The target is a peptidylprolyl isomerase from jawed vertebrates, or possibly one domain of it.

Target sequence: HLLLLFWISGSTFPKKGQTCVVHYVGSLTDGRKFDSSRDRGKPFKFKIGKQEVIRGWDEGVAQMSVGQRAKLTCTPDFAYGSKGHPGIIPPNATLIFDVELIGLE

Starting nanobody, numbered sequentially along the chain: QVQLVETGGGLVQPGGSLRLSCTASGFTFRNYAMNWVRQAPGKGLEWLSGITPTSDITSYADSVKGRFTISRDNAKNTLYLQMNSLQPDDTAVYFCARVENGLNPDPLESMKYWGQGTQVTVSS

Folding the sequences together gives this model.
């Protein structure tokens, strides 16, 4: 689930197929970090609405405007379900992402 | 260039143990999660185990849980797989792979850089 606080200068939102440029930090509900583009020092890019990312991201980042930073909480059915992600995310995990939408390309 | 090199394979009797190593170069190893994957003769790829950059999270396929232990030494840029209680069904080529991110819905597509593999043969 995503709660957005709109800044008055609302703005440019991603359209399906656009490349989103983000920084993110992903954690489990107990705070353990499983992934971070900020640690790698390089923004992550993906085409929104194209299933290049988990469902929670395709739906959640679509509601963000450029420059916005948001907390995305993805229950397992919007993430990796009962299988998890090899090496990173256990089965049935709820994931918390700190996502910043830096730009669109 | 990203490079991953597996070593430590060999011939072992059933019930035996091996420790595999995967030496990484060409990238900042401590910032990436890593996986072990194997391919048995005539079969597809089977994910075995994974570990987060700081080792806070480890995970295992059911087929190896309790027998295999993944670890890493970030100061040595090396990933390890301790394999105990080996059986003939564990015979395979074993690969290490770098995990690109935890966002791709197909976890196999998150692994773009792989080693050449090391052969493990479990036979009487």
């Amino acid at each position: 689930h995503l709660l957005l606080l709109f800044w008055i200068s609302g703005s440019t939102f991603p359209k399906k197929g656009q490349t989103c440029v983000v920084h993110y930090v992903g954690s489990l509900t107990d705070g353990r970090k499983f992934d971070s583009s900020r640690d790698r020092g390089k923004p992550f890019k993906f085409k929104i609405g194209k299933q290049e990312v988990i469902r929670g991201w395709d739906e959640g980042v679509a509601q963000m405007s450029v420059g916005q930073r948001a907390k995305l909480t993805c229950t397992p059915d919007f993430a990796y379900g009962s299988k998890g992600h090899p090496g990173i995310i256990p089965p049935n995990a709820t994931l918390i992402f700190d996502v910043e939408l830096i730009g669109l390309e | 260039q990203v490079q991953l090199v597996e070593t430590g394979g060999g011939l072992v009797q059933p019930g035996g143990s091996l420790r595999l190593s995967c030496t990484a170069s060409g990238f900042t190893f401590r910032n990436y999660a890593m996986n072990w994957v194997r391919q048995a003769p005539g079969k597809g790829l089977e994910w075995l185990s994974g570990i987060t950059p700081t080792s806070d999270i480890t995970s295992y396929a059911d087929s190896v849980k309790g027998r295999f232990t993944i670890s890493r030494d970030n100061a040595k840029n090396t990933l390890y797989l301790q394999m105990n209680s080996l059986q003939p069904d564990d015979t395979a080529v074993y690969f290490c792979a770098r995990v690109e991110n935890g966002l791709n819905p197909d976890p196999l597509e998150s692994m773009k850089y792989w080693g050449q593999g090391t052969q493990v043969t479990v036979s009487s």

All structures and binding effects described here are computed predictions, not experimental findings.

The first trial applies Y32I/N101D to the starting nanobody, whose Y32, in CDR1, rests against target R40, while its N101, in CDR3, only grazes the target. The prediction places the pair far below this baseline. D101 gains a salt bridge to target R40, but I32 nearly loses that residue, and the backbone of binder G102 gives up its hydrogen bonds to target D35 and Y80. These losses may outweigh the new charge pair.

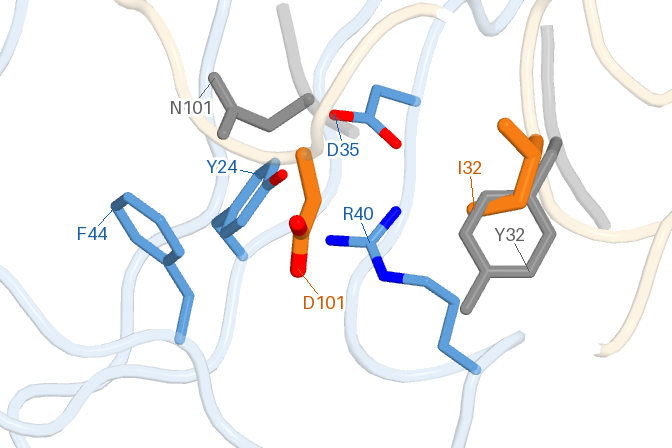
Y32I/N101D near target Y24, D35, R40 and F44, with old side chains gray, new ones orange and target residues blue. Here and below, any dashes link polar atoms that lie close in one sampled model; a bond that most other predictions lack is treated as absent in the text.

N31G/E100D replaces an asparagine that lies against target D39 and hydrogen-bonds to its backbone, and a glutamate that brushes target R40. With these edits, affinity is expected to decrease. G31 loses the hold on target D39, and D100 makes no lasting contact. Binder G102 again loses its bond to target D35, which may add to the cost.

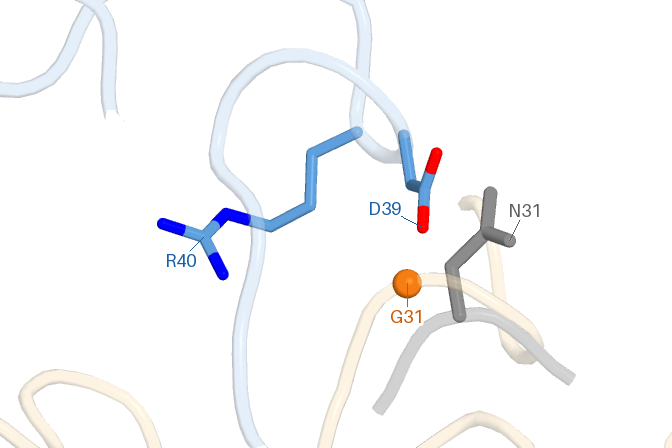
N31G beside target D39 and R40.

G102A/S110D alters CDR3, where the glycine backbone bonds to target D35 and Y80 and the serine to target H85. The modelled influence on binding is roughly neutral, and the starting design remains the baseline. Those bonds survive, and the alanine methyl meets target F34, D35 and I88. The contacts do not explain why this added packing brings no net gain.

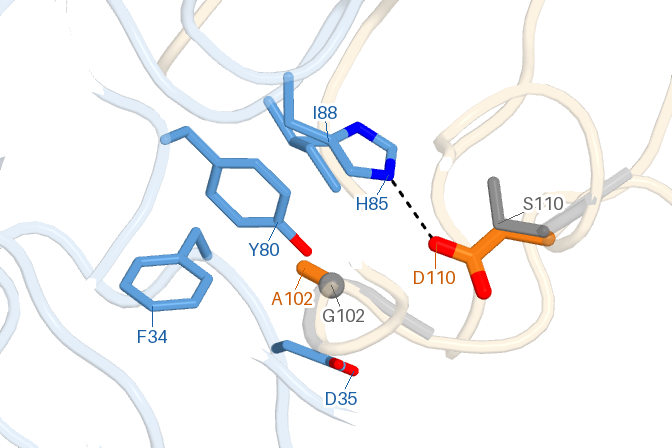
G102A/S110D with target F34, D35, Y80, H85 and I88.

V99I/P105R changes a CDR3 valine that scarcely reaches target H85 and I88, and a proline lying against target Q51, E52 and V53. The prediction ranks it above the baseline, and both edits are carried forward. I99 packs against target G87 and I88, while R105 bonds to the backbones of target E52 and V53 and forms a salt bridge with target D58. Either fuller packing or the long cationic side chain could account for the gain.

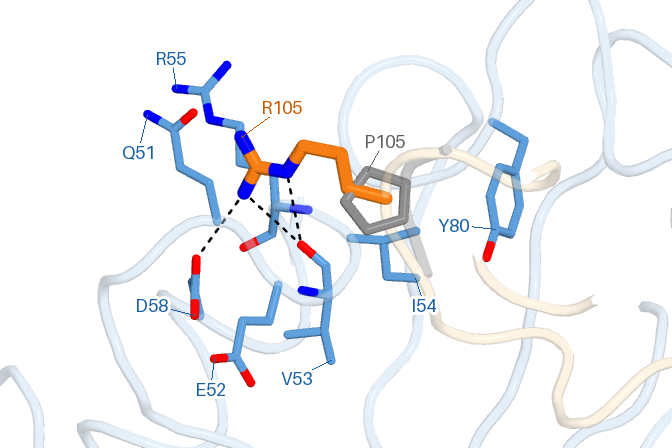
P105R among target Q51, E52, V53, R55 and D58.

G102V/N104S/R105P removes that arginine and edits two residues whose backbones bond to target Y80. Predicted affinity stays about the same, so the baseline stands. The salt bridge disappears and V102 loses its Y80 bond, though S104 keeps its own. The valine nestles against target F34, H85, I88 and I89, packing that may offset the losses.

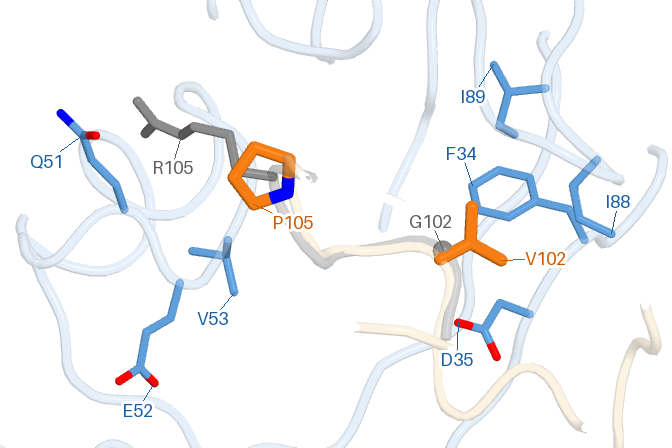
G102V/R105P with target F34, D35, E52, V53, I88 and I89.

I57L/G102I exchanges a CDR2 isoleucine touching target L28 and R32, along with the glycine bonded to target D35 and Y80. The pair is predicted to disfavor binding. L57 keeps the same partners and I102 packs broadly, but binder N35 and N101 lose hydrogen bonds to target P86 and H85, respectively. Isoleucine may be bulky enough to disturb the fit against this target loop.

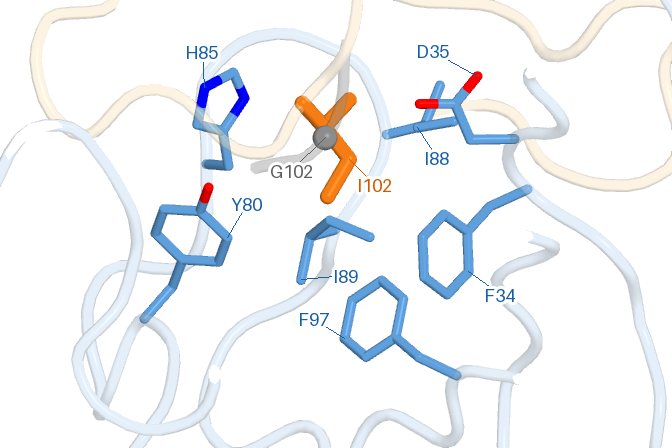
G102I amid target F34, D35, Y80, H85, I88 and I89.

I99P/S110T replaces the isoleucine against target G87 and I88 and the serine bonded to target H85. The computed result falls far below the baseline. No reliable bound arrangement emerges, so contacts cannot explain it. Proline, which lacks a backbone amide hydrogen, might distort the base of CDR3, although its effect is not isolated.

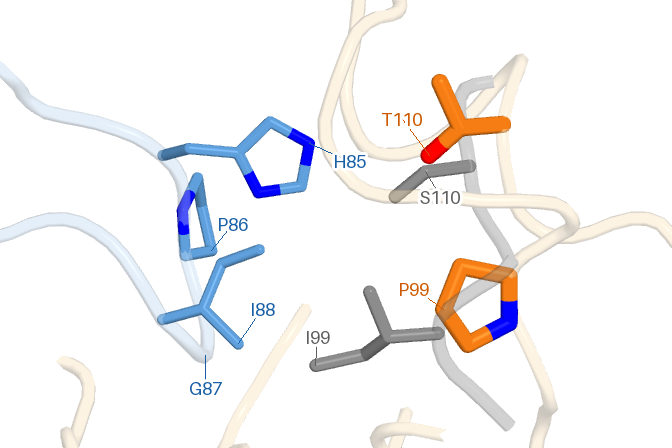
I99P/S110T with target H85, P86, G87 and I88.

D56G/R105P removes a CDR2 aspartate that contacts target R32, together with the arginine paired with target D58. Affinity is expected to fall. G56 has no stable partner, and P105 touches target E52 and V53 without the arginine's polar bonds. Unlike the earlier return to proline, this one adds no packing at binder position 102, which may explain the difference, as may the loss at target R32.

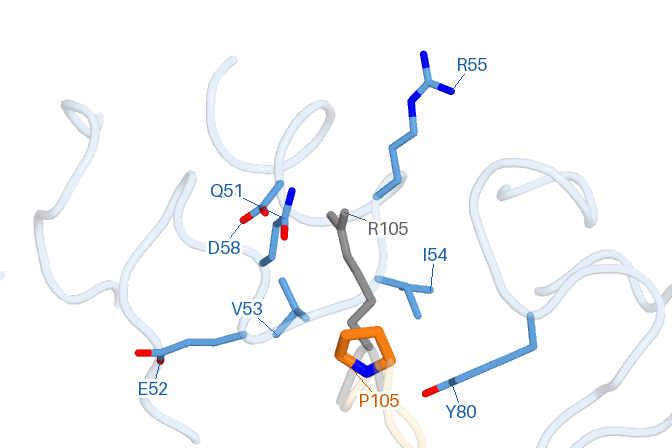
R105P near target Q51, E52, V53, R55 and D58.

P53A/G102A edits a CDR2 proline that skims target F34 and, again, the glycine bonded to target D35 and Y80. In the model it favors binding, and it becomes the baseline. A53 makes no steady contact, while A102 keeps the backbone bonds and packs against target F34, D35, I88 and I89. A methyl plausibly suits this largely nonpolar space, but G102A brought no gain alongside S110D, so it cannot take sole credit.

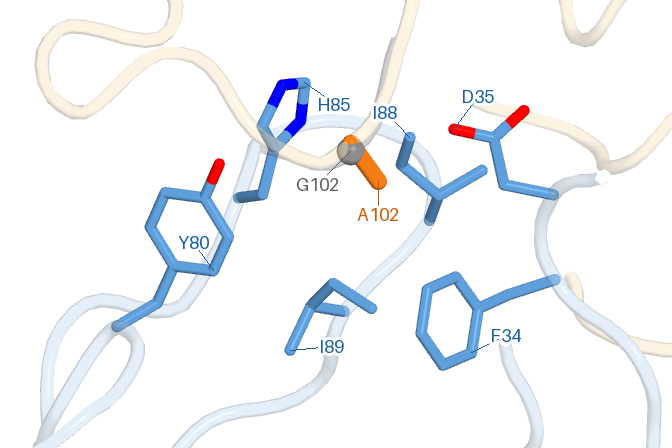
G102A surrounded by target F34, D35, Y80, I88 and I89.

T52L/S59G/S110G changes a threonine resting on target F34 and I88, and serines bonded to the target's G87 backbone and H85. The prediction puts it far beneath the baseline. L52 retains the threonine's partners, but both serine bonds vanish, as does the backbone bond from binder I51 to target G87. Lost polar anchoring along this target loop is a likely cause.

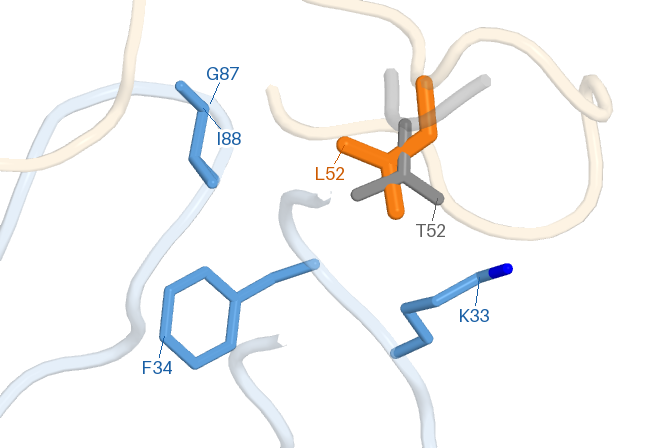
T52L beside target K33, F34, G87 and I88.

A102D/L103I alters the new alanine and the adjacent leucine, which sits in an aromatic pocket of target Y24, F44, W57 and F97. Predicted affinity drops sharply. I103 preserves the pocket contacts, whereas D102, despite bonding to target H85, brings a negative charge close to target D35. Repulsion is a plausible reason, though the isoleucine may contribute.

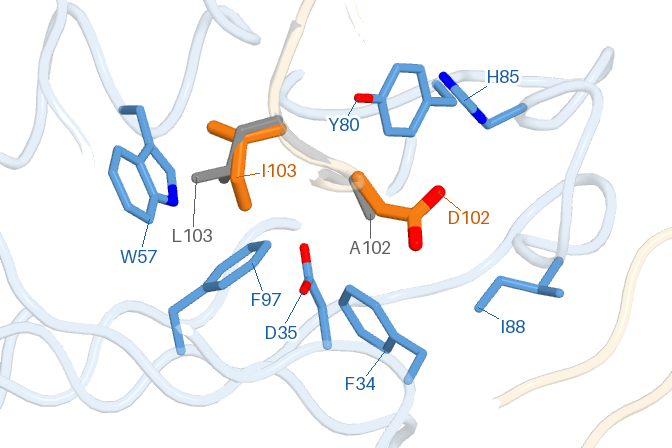
A102D/L103I with target F34, D35, W57, H85 and F97.

N101F/A102M enlarges an asparagine that now touches target F44 and bonds through its backbone to target H85, and the alanine beside target F34. The edits are computed to disfavor binding strongly. Both new side chains find packing, but the H85 bond is lost, along with binder hydrogen bonds to target E52, P86 and G87. The added bulk probably shifts the binder out of register.

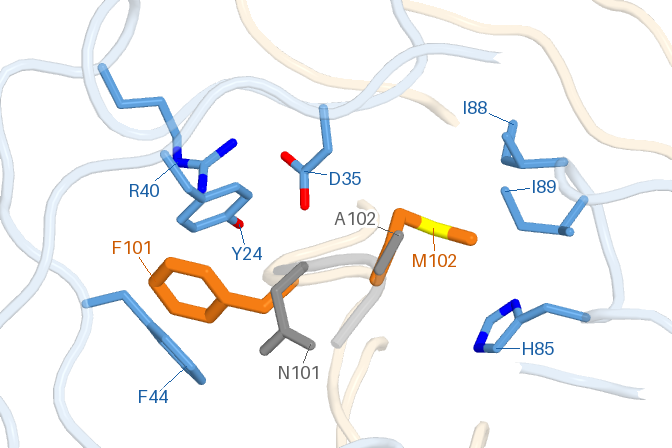
N101F/A102M near target D35, F44, H85, I88 and I89.

N31Y/N35L replaces CDR1 asparagines that bond to the target backbone at D39 and P86, respectively. The prediction sets it above the baseline, and both edits are kept. Y31 lies against target D39 and R40, and L35 against target P86. Packing seems to repay the lost hydrogen bonds, perhaps because an aromatic ring suits the long arginine side chain and leucine suits the nonpolar proline.

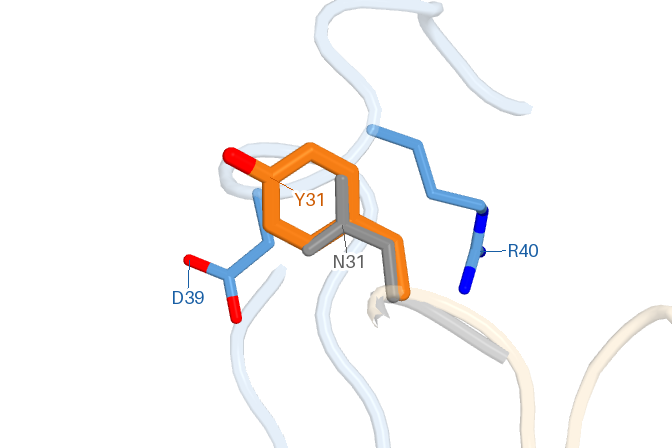
N31Y next to target D39 and R40.

L103V/N104S shortens the leucine in the aromatic pocket and an asparagine whose side chain bonds to the backbone of target E52. Affinity is expected to hold roughly steady, and neither edit is adopted. V103 keeps the pocket contacts and its backbone bonds to target I54 and Y80, while S104 loses the E52 bond. The pocket apparently tolerates a smaller aliphatic residue.

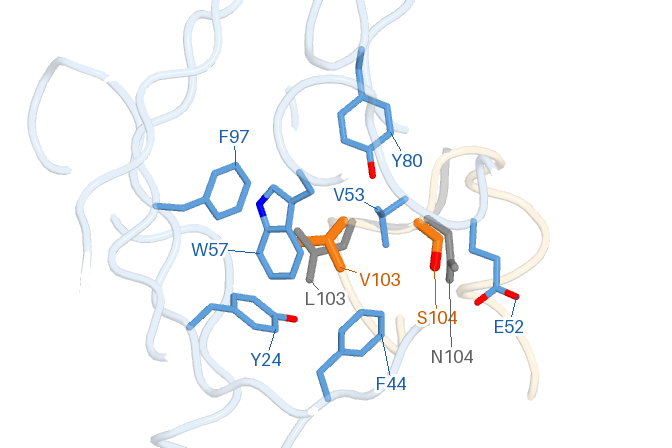
L103V/N104S with target Y24, F44, E52, W57, Y80 and F97.

F29L/T54V/L103V combines the same pocket edit with changes to CDR1 and CDR2 residues that lack steady target contact. The combination favors predicted binding and becomes the baseline. L29 still has no stable partner, V103 holds the pocket, and V54 now packs against target K33 and D35. That new CDR2 contact is a plausible source of the gain, although an indirect effect of L29 cannot be excluded.

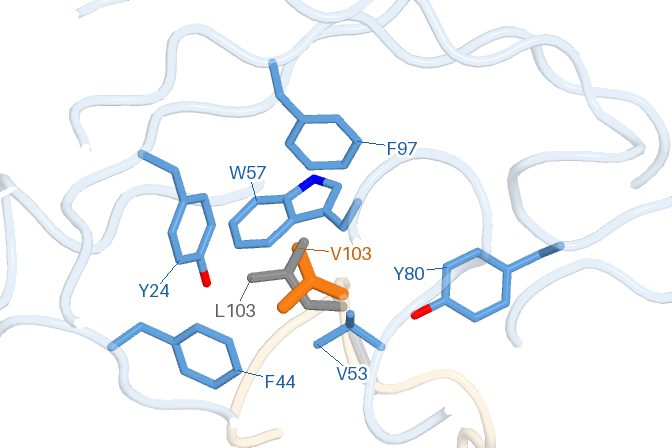
L103V among target Y24, F44, V53, W57, Y80 and F97.

G50L/S55Y/S110Q enlarges a glycine that just reaches target G87 and I88, and serines bonded to the target's K33 backbone and H85. The computed ranking is far below the baseline. L50 packs against target G87 and I88, and Y55 against target K33, but the K33 hydrogen bonds are gone and Q110 has no steady contact. These close approaches probably need small side chains.

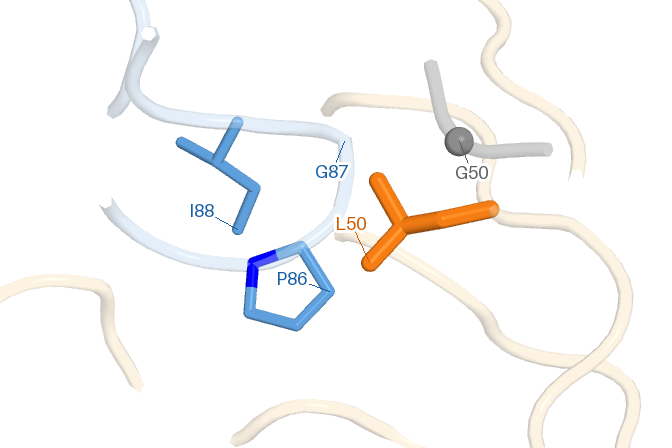
G50L beside target P86, G87 and I88.

A102V/P107T changes the alanine against target F34, D35 and I89, and a proline against target Y80, H85 and P86. Modelled affinity is about unchanged, and the baseline is retained. V102 reaches target I88 but loses its backbone bond to target Y80, while T107 lets go of target P86. Gains and losses may simply cancel.

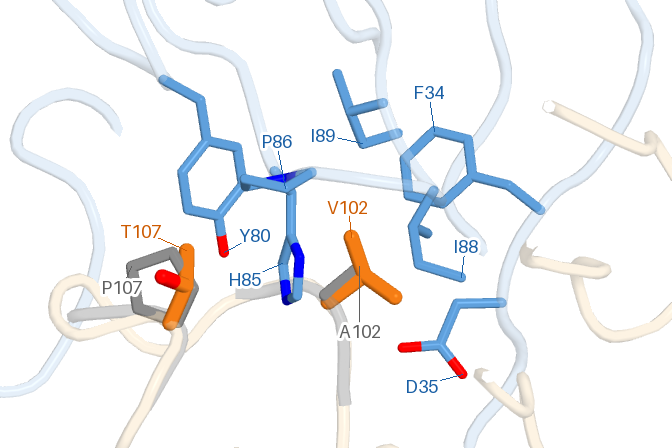
A102V/P107T with target F34, Y80, H85, P86 and I88.

The best design overall carries F29L/N31Y/N35L/P53A/T54V/V99I/G102A/L103V/P105R. It is predicted to be far better than the start, with a confidently modelled interface.

Final sequence: QVQLVETGGGLVQPGGSLRLSCTASGFTLRYYAMLWVRQAPGKGLEWLSGITAVSDITSYADSVKGRFTISRDNAKNTLYLQMNSLQPDDTAVYFCARIENAVNRDPLESMKYWGQGTQVTVSS

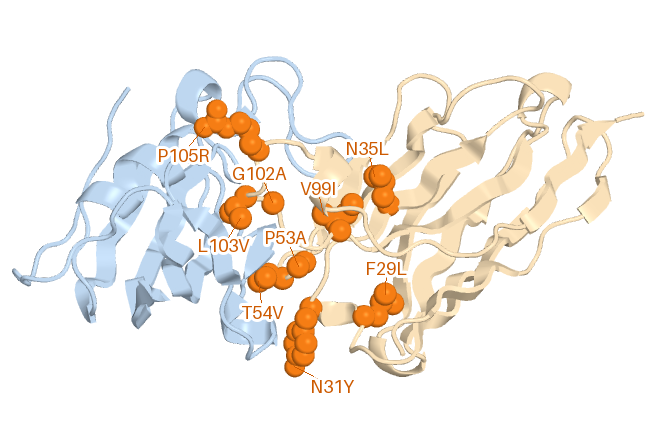
The final complex, with the target pale blue, the binder pale orange and side chains that differ from the start as orange spheres.

Against this target, the predictions favor a binder whose CDR3 places leucine or valine at position 103 in the pocket of target Y24, F44, W57 and F97, with the backbone of binder residues 102 to 104 bonding to target D35, I54 and Y80. Binder position 102 suits a small nonpolar side chain, alanine or valine. Arginine at binder 105 reaches target D58, and isoleucine at binder 99 meets target I88, although their benefit appears only as a pair.

Around this core, the favored design has tyrosine at binder 31 against target D39 and R40, leucine at binder 35 beside target G87, and valine at binder 54 against target K33 and D35. It retains binder Y32 on target R40, and small hydrogen-bonding side chains at binder 55, 59 and 110, facing target K33, G87 and H85.

Because every trial combines edits, the cautions are inferences. The predictions argue against a negative charge beside target D35, bulky residues at binder 50, 55, 101 or 102, proline at binder 99, and removal of the serine hydrogen bonds. Added packing tends to help only where the surrounding backbone contacts survive.